The target is the biotin carboxyl carrier protein of acetyl-CoA carboxylase from Alphaproteobacteria.

Target sequence: MFKFRIDKEAIKELNDILRKNNLSEIEIKNGNRSIRLSRTPANISIPSNLTPVLDQSQDNKKIKKEQEKQDYSKKNCIKAPMLGTLYHASSPKAKPFIKEGSKIKAGDVIFIIEAMKTMNQVKSDRAGVVKKILVENGMPVEFDQDLLVIE

Starting minibinder sequence: SNSKMYKKILTAIIKILIIIIKILIKRFKRKIKRKKKKGEDSSRDEITLENAEQQLKMLEKILQENPDEEDLEAMLRFAMHFIKYLIKVLQ

Predicted structure:
Amino acid sequence: MFKFRIDKEAIKELNDILRKNNLSEIEIKNGNRSIRLSRTPANISIPSNLTPVLDQSQDNKKIKKEQEKQDYSKKNCIKAPMLGTLYHASSPKAKPFIKEGSKIKAGDVIFIIEAMKTMNQVKSDRAGVVKKILVENGMPVEFDQDLLVIE
Amino acid sequence: SNSKMYKKILTAIIKILIIIIKILIKRFKRKIKRKKKKGEDSSRDEITLENAEQQLKMLEKILQENPDEEDLEAMLRFAMHFIKYLIKVLQ
């Protein structure tokens, strides 16, 4: 039975997957059912994986004060809704969807993000005027990464 | 044989992650429904939901196309980050 048959090879592969994805444990809940997957009894590498190379917040940690609780909404940024490679146009020969100074409205296509060989349109979640585009054509983006500033 | 077992394990994990993604999307739909009942603006959330549903459909389609090991590993990484994002958006 798949559900109750666990062999060493399957466990080793699952552990490698957890390590590759910087995950120490996965817990899956569906109503009152739950499944928990754990990488290691040692747990010693988990803190390092949870701080993914410190890259995301090197500036945040050094500059960050307790004032992050204040409202810094003076920047209105549209964020990446998915991870992938960002393109400014639908094809290499096409004009970019937007440029600095463009007026956009909710639902307008502003970028393409390619993930797993699939081209996905990125639509603005709000209206505004493009003040600055933060990501260059052909560059990787992560979930929730700032893509552009609008006003 | 080991390669075939590995693909089966990756596929099973990805199917589990897709179930989690579906649950999180359902919770997000309920959040939007509650906002509409209160008369709150939900337009930004609806676009976020549309983007999330598009990504879920992408994962399901690729899984149906019998992906190789490299594709399965990419799907796993994508699904993990996608779940983290959905949890953040629900807060």

Every structure and outcome here comes from computed predictions of the interface, and no affinity has been measured.

What is the expected binding outcome of Q55N relative to the starting design? Binding is likely improved. In the binder's second helix, Gln55 hydrogen-bonds to the backbone of target Pro81 and rests against target Met82 and Phe143. The shorter Asn55 keeps the hydrogen bond but gives up that packing. As the pose shifts, binder Arg44 meets target Arg126 and binder Ala74 meets target Met116, while binder Gln54 loses its hydrogen bond to target Asn120. The shorter amide may let the helices settle better, though this mixed exchange does not clearly explain the gain. The Q55N variant becomes the working design.

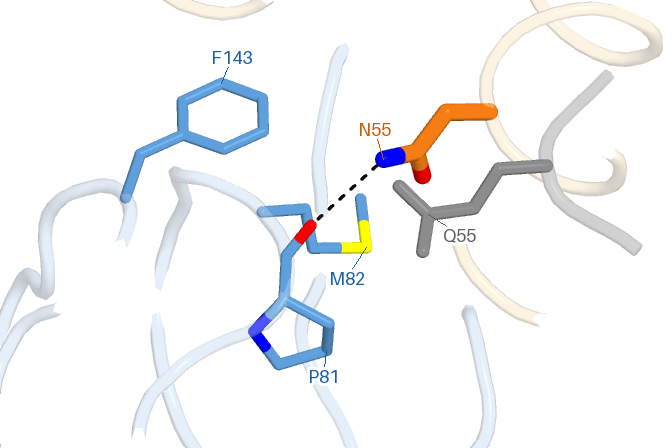
Q55N beside target Pro81, Met82 and Phe143, with the old side chain in gray, the new one in orange and target residues in blue. Throughout, dashed lines are the polar contacts of just the one model drawn; only those that persist from model to model count as bonds in the text.

Is R77Y favourable or unfavourable for binding? It is predicted to be favourable. Arg77, in the binder's third helix, has no lasting contact with the target, whereas Tyr77 lies against target Leu83. An aromatic ring offers a broad surface to a leucine, so the gain plausibly comes from replacing an unengaged charge with hydrophobic packing. R77Y joins Q55N in the working design.

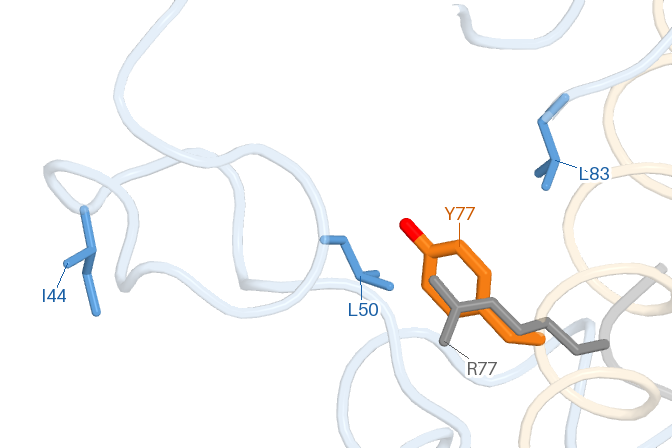
R77Y with target Ile44, Leu50 and Leu83.

Is the interaction with the target likely to be reinforced by A12I? No, it is likely left as is. Position 12 is in the binder's first helix, and neither alanine nor isoleucine holds a contact with the target there. The extra hydrophobic bulk appears to find nothing to cover, and Ala12 stays.

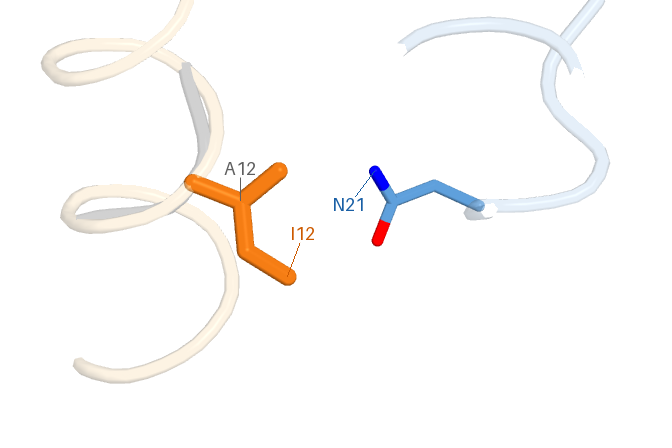
A12I and target Asn21, with the old binder laid onto the new pose.

How is E50D expected to bind compared with the working design? The two are likely comparable. Glu50, in the binder's second helix, forms a salt bridge with target Lys123. Asp50 carries the same charge on a shorter side chain and only grazes the lysine. Since the bridge goes at no evident cost, it is probably not a mainstay of the interface. The working design keeps Glu50.

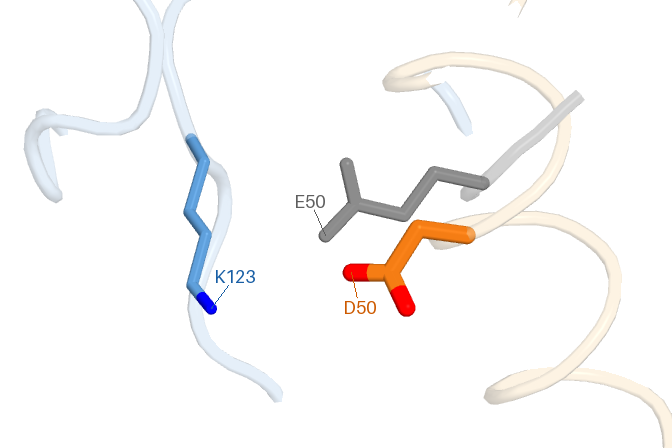
E50D next to target Lys123.

Does I20D count as favourable or unfavourable for binding? Neither; it looks neutral in the prediction. Ile20, in the binder's first helix, leans on target Leu14. In a shifted pose, Asp20 instead meets target Leu18, Leu23 and Ser24, hydrogen-bonding to both the side chain and the backbone of the serine. Binder Leu76 also reaches target Ile6, and binder Tyr77 reaches target Phe4. These new contacts may merely offset the lost hydrophobic pairing and the cost of drawing a carboxylate out of water. The mutation is not kept.

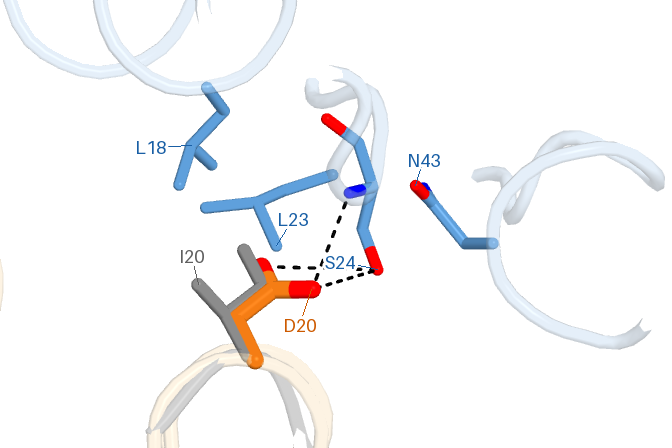
I20D with target Leu18, Leu23, Ser24 and Asn43, the old binder laid onto the new pose.

Is N55T likely to reinforce the interaction? No, it is likely undermined, and by a large margin. Binder Asn55 donates a hydrogen bond to the backbone of target Pro81, while Thr55 only brushes target Pro81 and Met82. New contacts from binder Ile47 to target Lys123 and from binder Tyr85 to target Pro81 do not compensate. Glutamine and asparagine both make the backbone bond, which suggests that this position needs an amide's reach and that threonine's short, branched side chain cannot supply it. Asn55 stays.

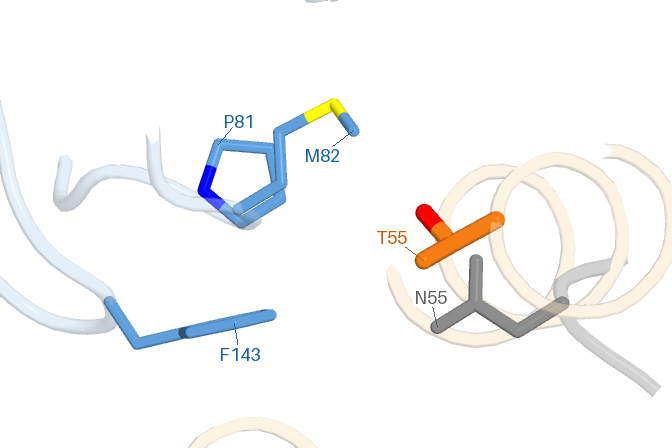
N55T beside target Pro81, Met82 and Phe143.

What binding outcome is expected from M80F? It is likely on a par with the working design. Met80, in the binder's third helix, touches target Leu23 and Ile26 in the starting model but has no consistent partner at this stage. Phe80 finds none either, so exchanging a flexible hydrophobic chain for a ring seems to offer the target nothing new. Met80 is retained.

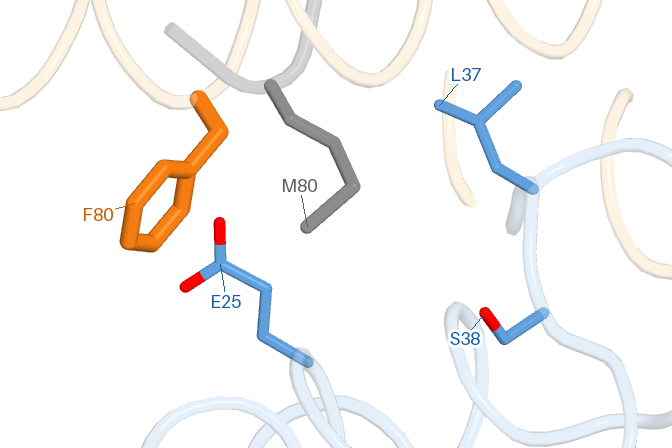
M80F with target Glu25, Leu37 and Ser38.

Is F82W a favourable or an unfavourable mutation? It is predicted to be strongly unfavourable for binding. Phe82, in the binder's third helix, sits against target Phe143. Trp82 keeps that partner, and binder Leu59 even gains contact with target Met116, so the contacts alone do not account for the drop. One possibility is that the larger indole ring crowds a closely fitted site and disturbs the seating of the helices. The working design keeps Phe82.

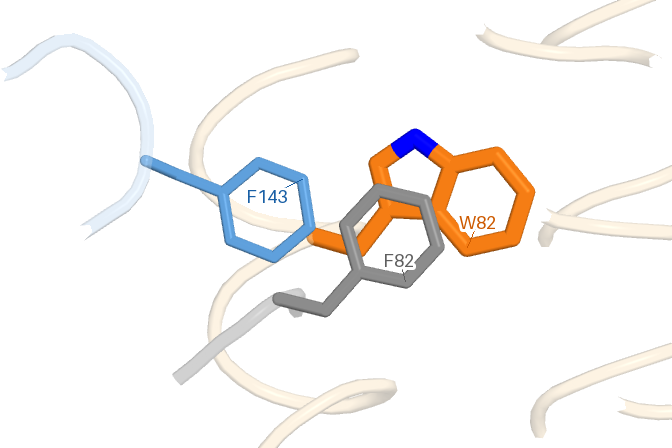
F82W next to target Phe143.

Is the hold on the target likely to be reinforced by F78M? No, it is likely much weakened. Phe78, in the binder's third helix, nestles among target Met82, Leu83, Ala115, Met116 and Phe143. Met78 still reaches Leu83, Ala115 and Met116 but loses Met82 and Phe143. The shifted pose brings binder Gln54 to target Asn120, binder Asn55 to target Met82 and binder Asp71 to target Met116, without repairing the loss. A flat, rigid ring probably spans this hydrophobic patch in a way that a slender, flexible chain cannot. Phe78 stays.

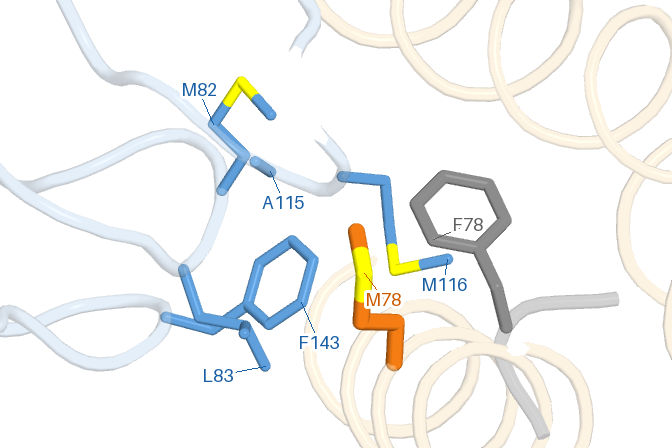
F78M among target Met82, Leu83, Ala115, Met116 and Phe143.

Relative to the working design, what is expected of E73P? Binding is likely comparable. Glu73, in the binder's third helix, forms a salt bridge with target Lys20 in the starting model but no longer has a regular partner, and Pro73 has none either. Proline often disrupts helices, and it may be tolerated here because the position lies near the start of one. The mutation is set aside.

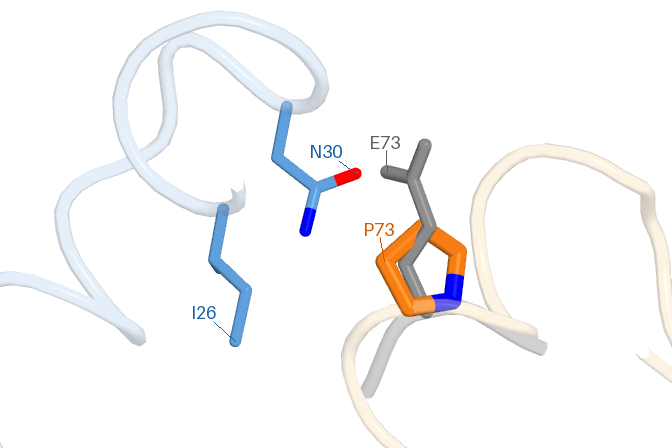
E73P with target Ile26 and Asn30, the old binder laid onto the new pose.

Is E73I favourable or unfavourable for binding? Neither; the prediction looks neutral. Like the glutamate it replaces, binder Ile73 forms no persistent contact with the target. Acidic, cyclic and branched hydrophobic side chains all fare alike here, suggesting that the position contributes little to the interface. Glu73 remains.

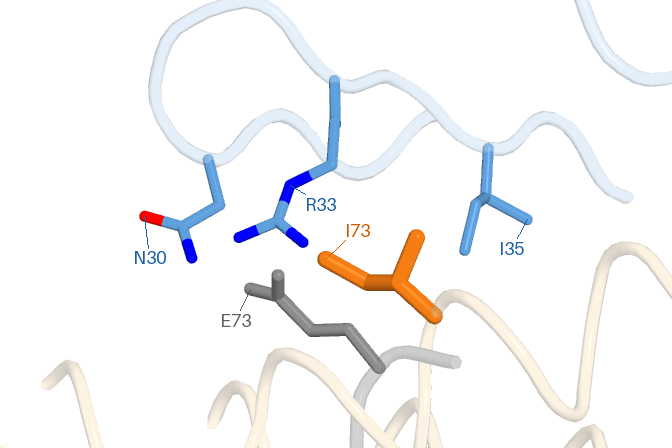
E73I with target Asn30, Arg33 and Ile35.

Is the interaction likely to be reinforced by N51H? Yes, it is likely reinforced. Asn51, in the binder's second helix, touches only target Pro81. His51 keeps that contact, extends to target Val122 and Lys123, and hydrogen-bonds to the Lys123 backbone. Binder Ile47 and Glu50 also close up against that lysine, and binder Gln54 against target Asn120. The imidazole ring combines a flat packing surface with hydrogen-bonding nitrogens, which plausibly suits a target strand offering both side chains and accessible backbone. N51H is carried into the working design.

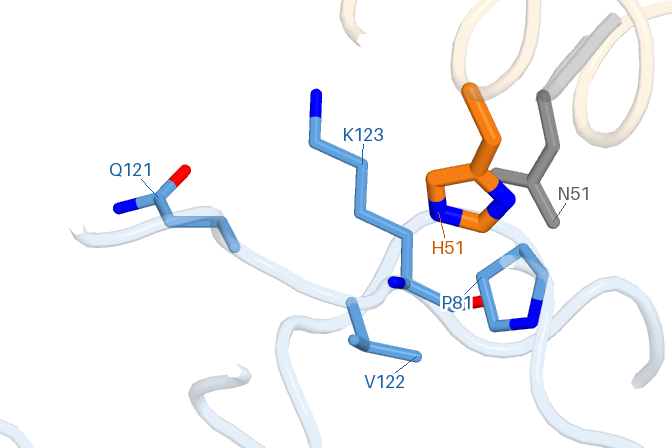
N51H beside target Pro81, Gln121, Val122 and Lys123.

How should L59M compare with the working design in binding? It is likely about the same. Leu59, in the binder's second helix, only skims target Met116, and Met59 keeps no dependable contact at all. Binder Gln54 also loses its packing against target Asn120. Both contacts appear marginal, since their loss has no clear effect on the prediction. Leu59 is retained.

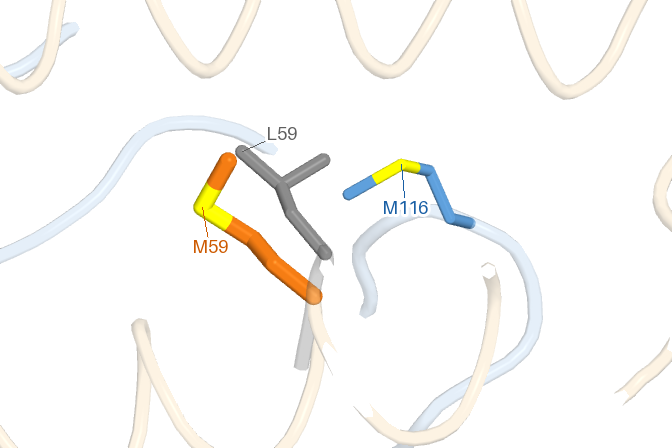
L59M with target Met116.

Is K8H favourable or unfavourable? Neither; its predicted effect on binding looks neutral. Lys8, in the binder's first helix, lies near target Arg33, placing like charges close together. The largely uncharged His8 removes that pairing but makes no stable contact of its own. The repulsion may be weak to begin with, as it often is between flexible side chains in water. Lys8 stays.

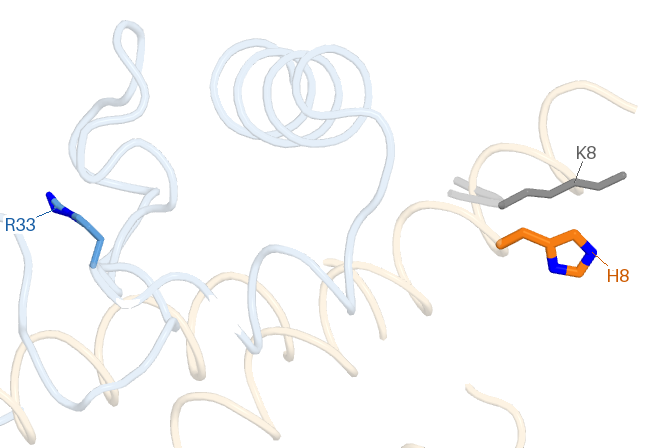
K8H with target Arg33.

Is Y6L likely to reinforce the interaction with the target? No, it is likely left unchanged. Tyr6, in the binder's first helix, rests on target Glu13 and Ile17 in the starting model but has no enduring contact in the working design. Leu6 has none either, so the aromatic ring seems to matter little to the interface. Tyr6 is kept.

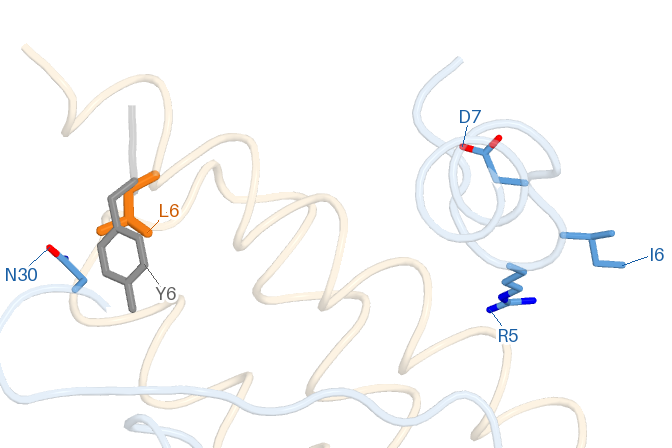
Y6L with target Arg5, Ile6, Asp7 and Asn30.

The best design overall is Q55N+R77Y+N51H. It is predicted to bind far better than the starting design, and its interface is modelled with confidence.

Final minibinder sequence: SNSKMYKKILTAIIKILIIIIKILIKRFKRKIKRKKKKGEDSSRDEITLEHAEQNLKMLEKILQENPDEEDLEAMLYFAMHFIKYLIKVLQ

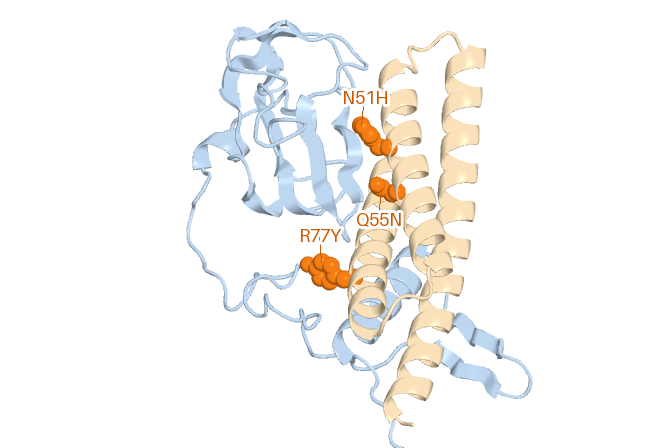
The whole final complex, with the target in pale blue, the binder in pale orange and the side chains that differ from the start as orange spheres.

For this target, the predictions favour a binder whose second and third helices cover the hydrophobic patch of target Met82, Leu83, Ala115, Met116 and Phe143. They favour phenylalanine at binder position 78 to span the patch, phenylalanine at 82 against target Phe143, and tyrosine at 77 against target Leu83. Alongside these rings, they favour polar side chains that reach the target's backbone: asparagine at 55 for Pro81 and histidine at 51 for Lys123.

In the final model, binder Met58, Ile62, Ala74 and Met75 also surround target Met116, binder His81 and Tyr85 flank target Phe143, and salt bridges link binder Arg44 to target Asp125 and binder Lys88 to target Asp144. These positions are not mutated, so their individual worth is untested. The mutations tried at binder positions 6, 8, 12, 20, 50, 59, 73 and 80 make little predicted difference, even when they add hydrogen bonds or remove a salt bridge. What the predictions argue against is disturbing the centre of the interface by removing the ring at 78, enlarging it to tryptophan at 82, or giving up the backbone hydrogen bond at 55.